Designing a nanobody against the TrpR-like protein YerC/YecD

The nanobody covers a patch of YerC/YecD, a TrpR-like protein from Bacillota, made up of helical surfaces, a short loop and the end of the chain shown.

Target sequence: MKKELHHSGSEAFYETVLKLKDADECRHFFEDICSAHELRTIEQRFQLLYLLTCGNSYSEIEAETGASSATISRASRQLNNSHCGIAGIIARSAK

Starting nanobody: QVKLQESGGGLVQPGESLTLSCAVSVRGFILYRMGWYRQAPGKQREMVASIIGTRLTNYLDSVKGRFTVSRDNTKNTVKLQMNSLKPEDTAIYYCNAINIFSYDGEEYWGQGTQVTVSS

Here is the predicted structure of the unmutated complex.
């Protein structure tokens, strides 16, 4: 199978995330449950998806973030195949 | 560290057009949401248009179809094309920059440029 069907505690996790009150509480929550490395990785992935959604070129993104072209290309494919339409989520939150 | 300089304001007749330009001195220009705001005498400053990257634009309802925001990431400039100008568009227009990825929400403003549409 390409992915596990279900992780222990996944429903409680997502329901808990939905109850976080603000950005500060959200940041502290993820700081508590992630390593610093894990969190930086997630934040970089989000940044690449955001910049791609905004219409920035690969060369602009590479120059600014230091991400390789392979990493940026992977993020672009994720954007096109996303489960939740993350481009739409980014667009509505970028007002 | 971040400097914004507006230009292109002036006095025009109703129905005429103006192009405002904002020169932005910053590293990492693509990390910024750029915006145009305006403030008429005795009124609150209001957002007129914003742009993130080259694609994500937002407009004040009263200027939709008349105003177009754009940016040039190679020249670090933002432009506001204002067509079919009306007396109610008279205001000081400000360029604005917000770092999208700063937890501080650092916000920078230009000095403003006057747009006056006579009757």
């Amino acid at each position: 199978m390409k992915k596990e069907l279900h992780h222990s505690g996944s429903e409680a996790f997502y329901e808990t995330v939905l109850k976080l009150k603000d950005a500060d509480e959200c940041r502290h929550f993820f700081e508590d449950i992630c390593s610093a490395h894990e969190l930086r990785t997630i934040e970089q992935r989000f940044q690449l998806l955001y910049l791609l959604t905004c219409g920035n070129s690969y060369s602009e993104i590479e120059a600014e973030t230091g991400a390789s072209s392979a990493t940026i290309s992977r993020a672009s494919r994720q954007l096109n195949n996303s489960h939740c339409g993350i481009a739409g989520i980014i667009a509505r939150s970028a007002k | 560290q971040v400097k914004l300089q507006e230009s292109g304001g002036g006095l025009v007749q109703p129905g005429e057009s103006l192009t405002l330009s904002c020169a932005v001195s910053v590293r990492g220009f693509i990390l910024y949401r750029m915006g145009w705001y305006r403030q008429a005498p005795g009124k609150q400053r209001e957002m007129v248009a914003s742009i993130i990257g080259t694609r994500l634009t937002n407009y004040l309802d009263s200027v939709k179809g008349r105003f177009t925001v754009s940016r040039d990431n190679t020249k670090n400039t933002v432009k506001l094309q204002m067509n079919s100008l009306k007396p109610e568009d008279t205001a000081i227009y400000y360029c604005n920059a917000i770092n999208i990825f700063s937890y501080d929400g650092e916000e920078y403003w230009g000095q403003g440029t006057q747009v006056t549409v006579s009757s």

Structures and outcomes alike are computed, not measured: each change in binding reflects how a model rates the predicted interface. Numbering runs sequentially along each chain, without an antibody scheme. Edits are always to the binder, and each design is built on and compared with the reference, the best design so far.

1. Should Arg33Ile/Ile52Trp/Ile100Trp/Phe101Pro be considered a gain-of-binding variant? Result: No, it is predicted to lose binding heavily. In the reference, binder Arg33 hydrogen-bonds to the backbone of target Lys95, Ile52 rests on target Cys54 and Ala94, and Ile100 and Phe101 in CDR3 meet target Tyr50. The variant cannot be placed reliably. Added bulk, a lost hydrogen bond and a lost aromatic ring could each contribute.

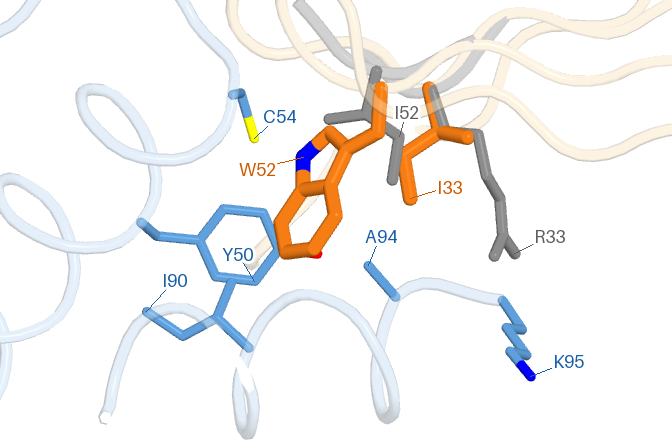
Ile52Trp and Arg33Ile, overlaid on the reference pose near target Tyr50, Cys54 and Lys95, with old side chains gray, new ones orange and target residues blue. These views use one predicted model apiece and draw its polar contacts as dashes; the discussion ignores those that don't recur across predictions.

2. What is the expected effect of Gly28Tyr/Phe101His on binding? Result: It is expected to diminish binding greatly. Binder Gly28 in CDR1 only grazes target Glu64, while Phe101 lies against target Gln47, Tyr50 and Leu51. No dependable pose emerges. Histidine may be too polar for that patch, or tyrosine too large for glycine's place.

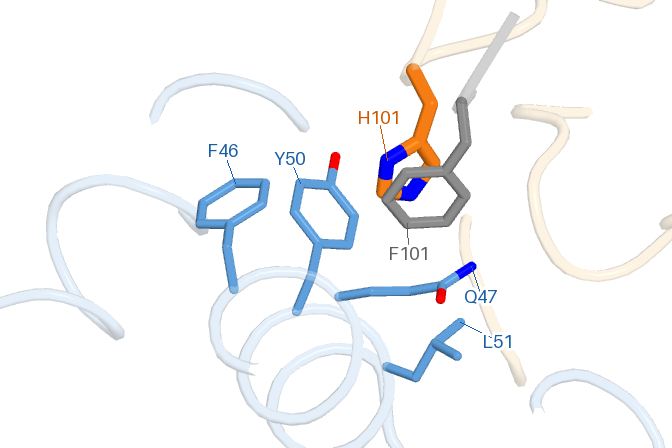
Phe101His beside target Gln47, Tyr50 and Leu51.

3. Is Gly28Thr/Leu31Arg/Gly53Val/Tyr103Lys predicted to compromise binding relative to the reference? Result: Yes, severely. Binder Leu31 contacts target Leu51 and Glu64, Gly53 skims target Cys54 and Asn56, and Tyr103 leans on target Arg27. The variant's position is uncertain. Positive charges near a leucine and an arginine are plausibly unwelcome, as is branching in place of glycine.

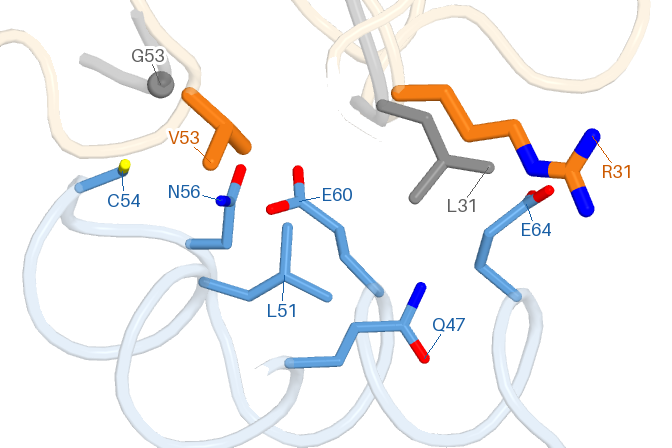
Leu31Arg and Gly53Val, overlaid on the reference pose near target Leu51, Cys54, Asn56 and Glu64.

4. Would you expect Ile52Ser/Arg55Gly to destabilise the complex? Result: Yes, the complex is predicted to be much less stable. Both CDR2 residues contact target Cys54, and binder Arg55 also forms a backbone hydrogen bond with it. The model finds no convincing arrangement, perhaps because serine and glycine remove nonpolar surface and loosen the loop.

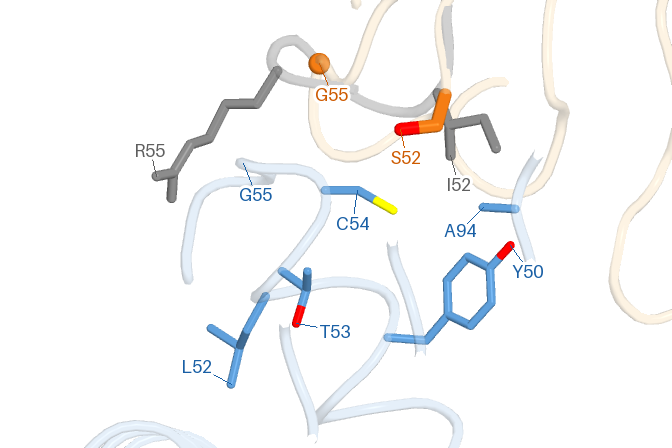
Arg55Gly and Ile52Ser, overlaid on the reference pose near target Cys54, Gly55 and Ala94.

5. Should Gly28Asn/Ile100Arg be considered a gain-of-binding variant? Result: No, it is predicted to lose binding. Binder Ile100 offers a compact, nonpolar surface to target Tyr50, and Gly28 lies at the margin by target Glu64. With no trustworthy pose for the variant, the long, charged arginine is a suspect but cannot be separated from the asparagine.

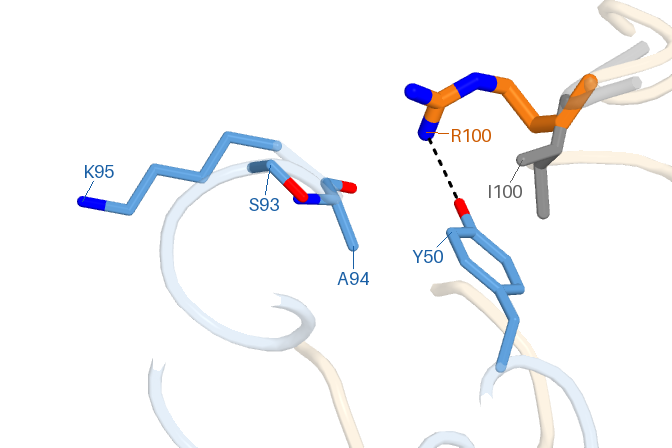
Ile100Arg near target Tyr50, Ala94 and Lys95.

6. How is Gly53Ala/Leu56Phe expected to affect binding? Result: It is expected to diminish binding. Binder Leu56 sits on target Cys54 and Ala91, and Gly53 lies close to the target loop. The new pose is unresolved. Both edits add volume to CDR2, so crowding is a reasonable inference.

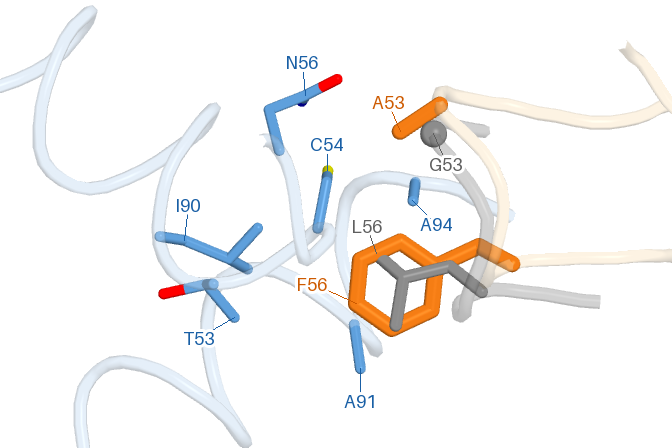
Leu56Phe and Gly53Ala near target Cys54, Asn56 and Ala91.

7. Is Arg33Lys/Arg55Ile/Ile100Pro/Gly105Arg predicted to compromise binding? Result: No, it roughly matches the reference, which is retained. Binder Ile55 still covers target Cys54 and Gly55 but lacks the backbone hydrogen bond. Lys33 loses its predecessor's bond to target Lys95, Pro100 only brushes target Tyr50, and position 105 still has no steady contact. Binder Ile52 now reaches target Tyr50, and Phe101 trades target Leu51 for Phe46, so gains may offset losses.

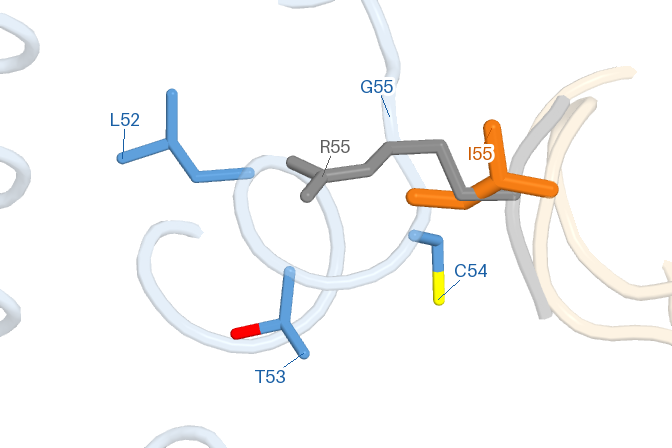
Arg55Ile beside target Thr53, Cys54 and Gly55.

8. Would you expect Arg33Lys/Leu56Ile to destabilise the complex? Result: No, the complex is predicted to be stabilised, and this design becomes the reference. Binder Ile56 keeps target Cys54 and Ala91 and adds Ala94, suggesting that its branched shape suits these small side chains. Binder Arg55 gains a hydrogen bond to the backbone of target Thr53. However, Lys33 only grazes target Ala94 and Lys95, and binder Leu31 leaves target Glu64. Neither edit can be credited alone.

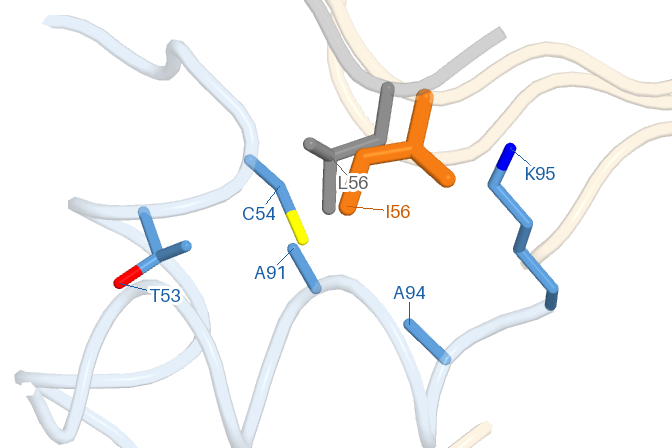
Leu56Ile beside target Cys54, Ala91 and Ala94.

9. Should Met34Ile/Arg55Val/Thr57Pro/Ile98Phe be considered a gain-of-binding variant? Result: No, predicted binding falls. Binder Val55 rests on target Cys54 and Gly55 without the hydrogen bonds Arg55 made to the backbone of target Thr53 and Cys54, although binder Ile56 picks up Thr53. The other edited positions make no steady contact before or after, but could act indirectly, with proline perhaps distorting CDR2.

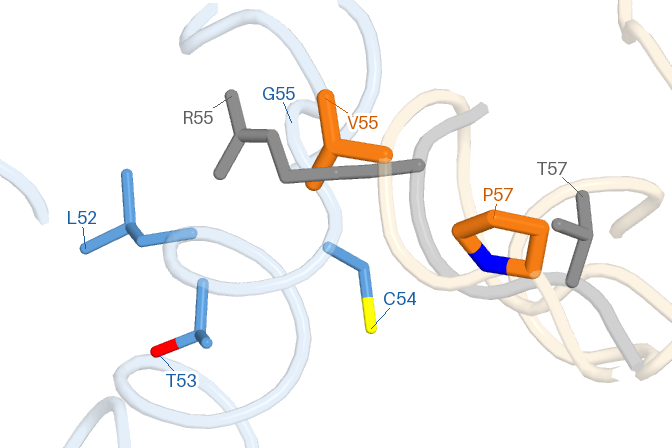
Arg55Val and Thr57Pro, with target Thr53, Cys54 and Gly55.

10. What is the expected effect of Leu31Ile/Phe101Asn on binding? Result: It is expected to diminish binding sharply. Both original residues contact target Leu51, and the variant has no reliable placement. Small, polar asparagine seems a poor substitute for a phenyl ring, though the reshaped side chain at binder position 31 may also matter.

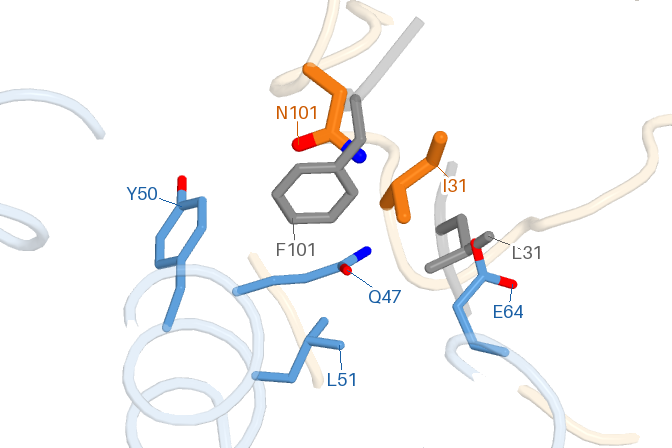
Phe101Asn and Leu31Ile near target Gln47, Tyr50, Leu51 and Glu64.

11. Is Ile52Ala/Arg55Val/Asn58Asp/Ile100Val predicted to compromise binding? Result: No, it is an improvement and becomes the reference. Binder Asp58 meets target Lys95, where asparagine had no steady contact, and their opposite charges may help. Val55 keeps the backbone bond with target Cys54 but not the bond to Thr53. Val100 still contacts target Tyr50, while Ala52 retreats to light contact. At target Glu64, binder Leu31 returns and Gly28 loses a backbone hydrogen bond. Arg55Val also appeared in design 9, so its accompanying edits evidently matter.

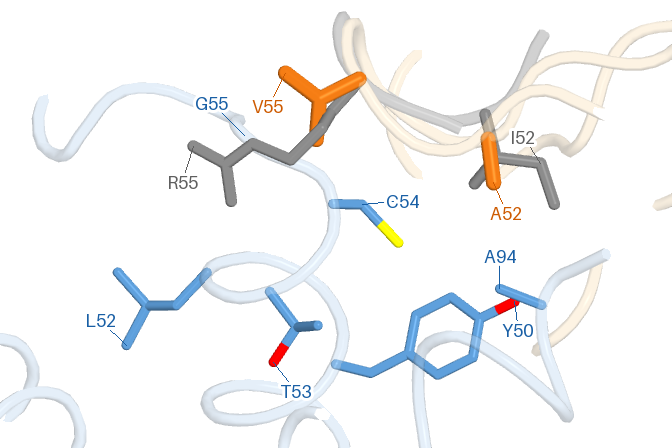
Arg55Val and Ile52Ala near target Tyr50, Cys54, Gly55 and Ala94.

12. Would you expect Thr57Glu/Glu107Gln to destabilise the complex? Result: No, predicted stability stays about the same, and the edits are not kept. Binder position 57 only brushes target Lys95 as either residue, and position 107 has no steady contact. A negative charge merely near the lysine appears to add little.

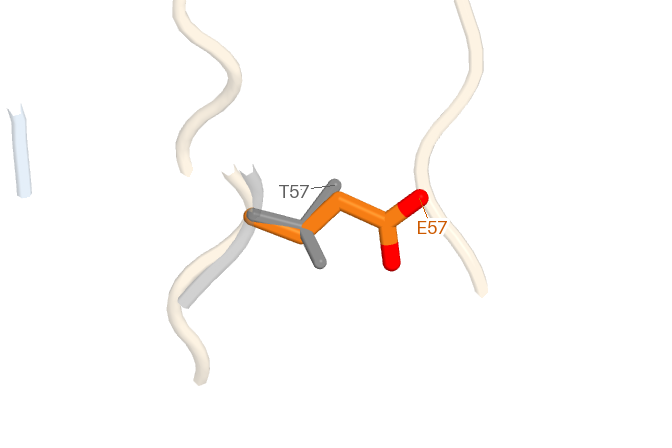
Thr57Glu, with no target residue close enough to be drawn.

13. Should Leu31Tyr/Gly53Val/Ile56Leu/Phe101Asn be considered a gain-of-binding variant? Result: No, it is predicted to lose a great deal of binding. The edits alter both the binder residues over target Leu51 (31 and 101) and those by target Cys54 (53 and 56). No credible pose remains, and losing the Phe101 ring is only one possible cause.

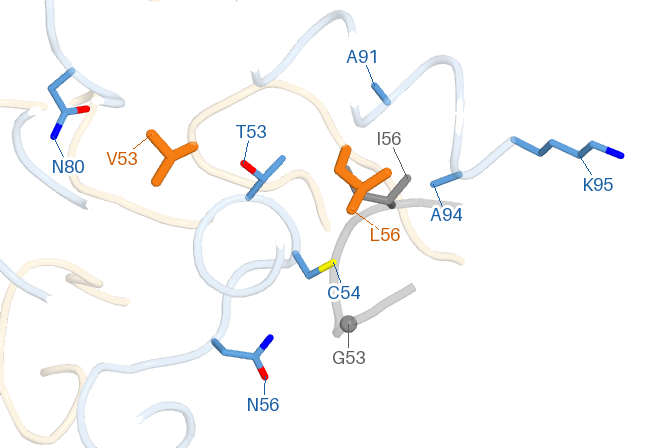
Ile56Leu and Gly53Val near target Cys54, Asn56, Ala91 and Ala94.

14. How is Gly28Glu/Phe101Leu expected to affect binding? Result: It is expected to diminish binding greatly. Binder Leu101 keeps target Gln47, Tyr50 and Leu51 and adds Phe46, and Ile56 gains target Thr53. Glu28 grazes target Glu64 as glycine did, while binder Leu31 loses that contact. These changes hardly explain so large a drop, though repulsion between the glutamates or the missing ring might.

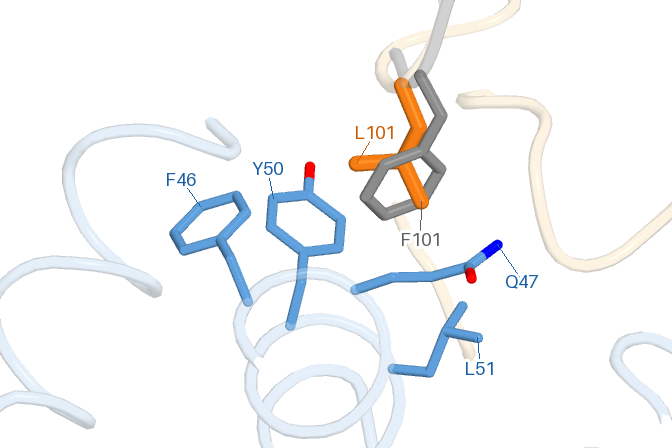
Phe101Leu beside target Phe46, Gln47, Tyr50 and Leu51.

15. Is Asp58Gly/Phe101Leu predicted to compromise binding? Result: Yes, severely. The binder gives up the aspartate that met target Lys95 and the ring that met target Tyr50, and its pose becomes uncertain. Together with design 14, this suggests that hydrophobicity alone is insufficient at position 101, although the leucine is isolated in neither.

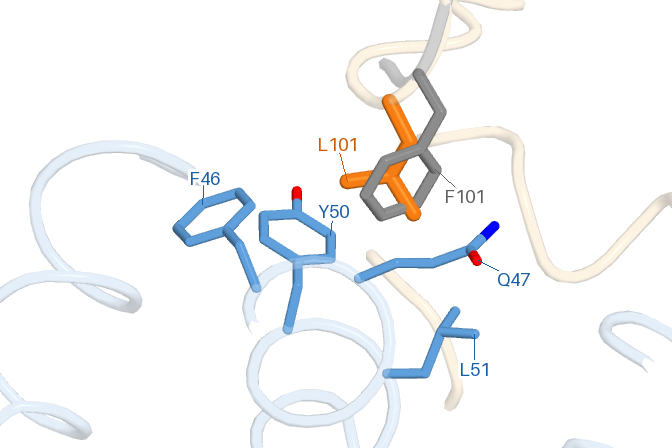
Phe101Leu near target Gln47, Tyr50 and Leu51.

16. Would you expect Val100Gln/Phe101Tyr to destabilise the complex? Result: Yes, the complex is predicted to be strongly destabilised. Both original CDR3 residues lie against target Tyr50, and the variant cannot be positioned with confidence. Tyrosine preserves the ring, but its hydroxyl and glutamine's amide may find no partners on this largely nonpolar surface.

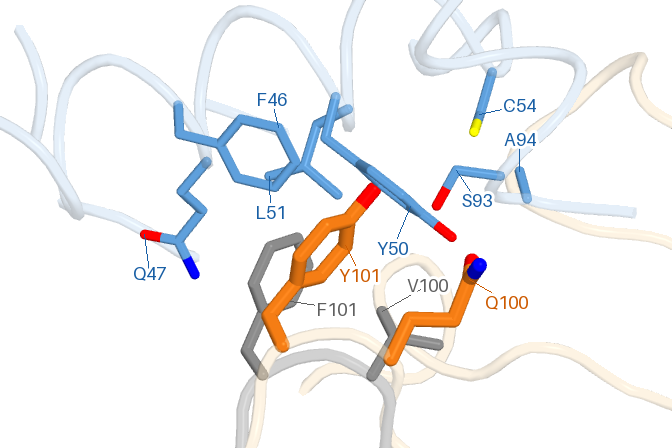
Phe101Tyr and Val100Gln, overlaid on the reference pose near target Gln47, Tyr50 and Leu51.

17. Should Ile30Leu/Leu31Arg/Gly53Glu/Ile56Lys be considered a gain-of-binding variant? Result: No, the predicted loss is large. Binder Ile30 spans target Leu51, Asn56, Glu60, Ile61 and Glu64, with Leu31 alongside, and Ile56 covers target Cys54, Ala91 and Ala94. The model settles on no clear pose, plausibly because burying the new charges is costly.

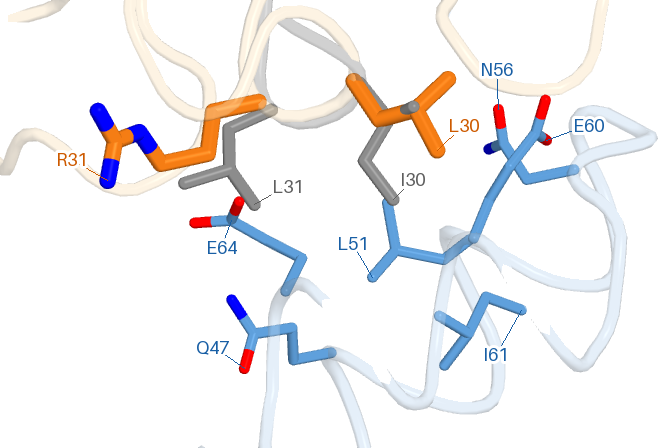
Leu31Arg and Ile30Leu, overlaid on the reference pose near target Leu51, Glu60, Ile61 and Glu64.

18. What is the expected effect of Ile30Leu/Phe101Asn on binding? Result: It is expected to diminish binding sharply. Binder Leu30 keeps most of isoleucine's contacts but loses target Ile61. Asn101 leaves target Tyr50 and Leu51 and only brushes Gln47, which binder Leu31 now reaches. The lost nonpolar packing is the likeliest explanation.

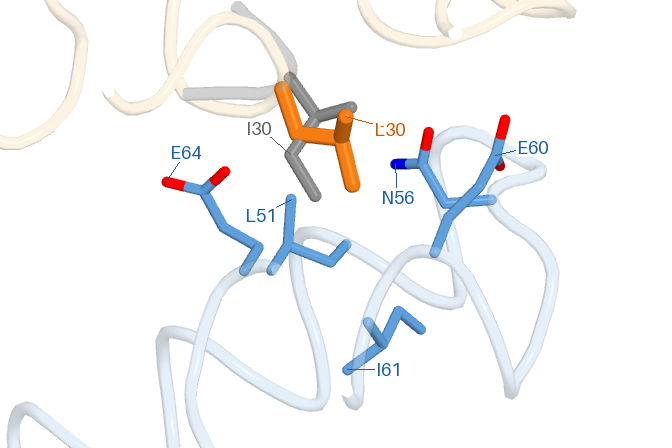
Ile30Leu beside target Leu51, Asn56, Glu60, Ile61 and Glu64.

19. Is Leu31Phe/Met34Ile predicted to compromise binding? Result: No, it is an improvement and becomes the reference. Binder Phe31 keeps target Leu51 and Glu64 and extends to Thr65, so the larger nonpolar side chain seems to cover more of the helical surface. Position 34 makes no steady contact as either residue, but an indirect contribution cannot be excluded.

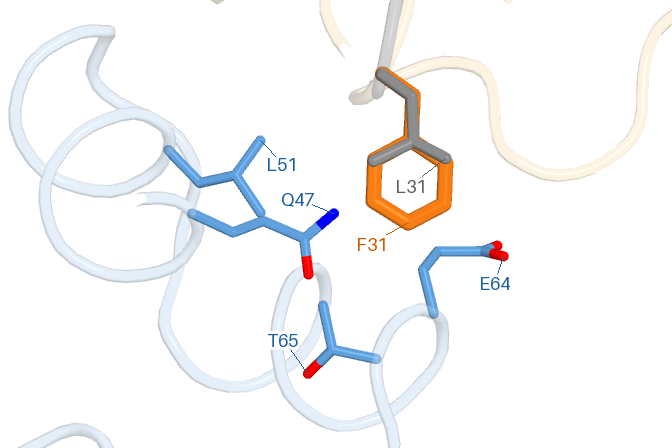
Leu31Phe beside target Leu51, Glu64 and Thr65.

The best design overall is design 19, which carries Leu31Phe/Arg33Lys/Met34Ile/Ile52Ala/Arg55Val/Leu56Ile/Asn58Asp/Ile100Val. It is predicted to bind far better than the starting nanobody, with a confidently modelled interface.

Final nanobody: QVKLQESGGGLVQPGESLTLSCAVSVRGFIFYKIGWYRQAPGKQREMVASIAGTVITDYLDSVKGRFTVSRDNTKNTVKLQMNSLKPEDTAIYYCNAINVFSYDGEEYWGQGTQVTVSS

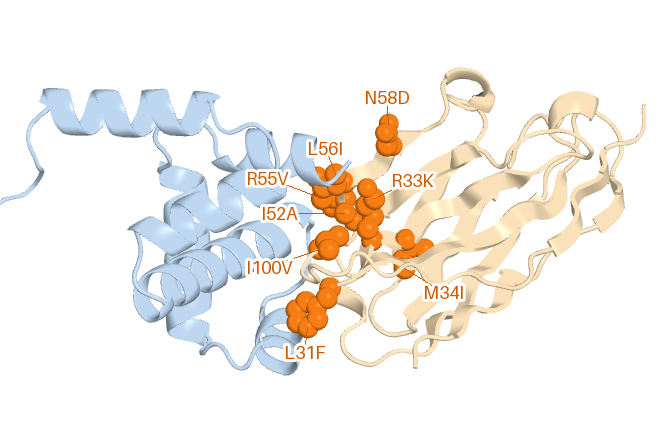
The final complex, with the target pale blue, the binder pale orange and side chains that differ from the start as orange spheres.

What does this target want from a binder? The predictions favor nonpolar side chains over target Tyr50, Leu51 and their neighbours: Ile30 and Phe31 from CDR1, and a compact Val100 beside Phe101 from CDR3. Every design that replaces Phe101 fares far worse, though always in company with other edits.

Around target Cys54, they favor backbone hydrogen bonds from binder Thr54 and Val55, with a branched Ile56 reaching target Ala91 and Ala94. Polar groups fit at the edges. In the final model, binder Lys33 hydrogen-bonds to the backbone of target Ala94 and Lys95, Asp58 meets target Lys95, and framework Asn73 hydrogen-bonds to target Asn56 and Glu60. Binder Tyr103 rests on target Arg27.

The predictions disfavor designs that replace binder Gly28 or Gly53, put charges at positions 31, 56 or 100, or give up Phe101. Because edits always come in groups, these are trends across designs and not proven effects of single residues.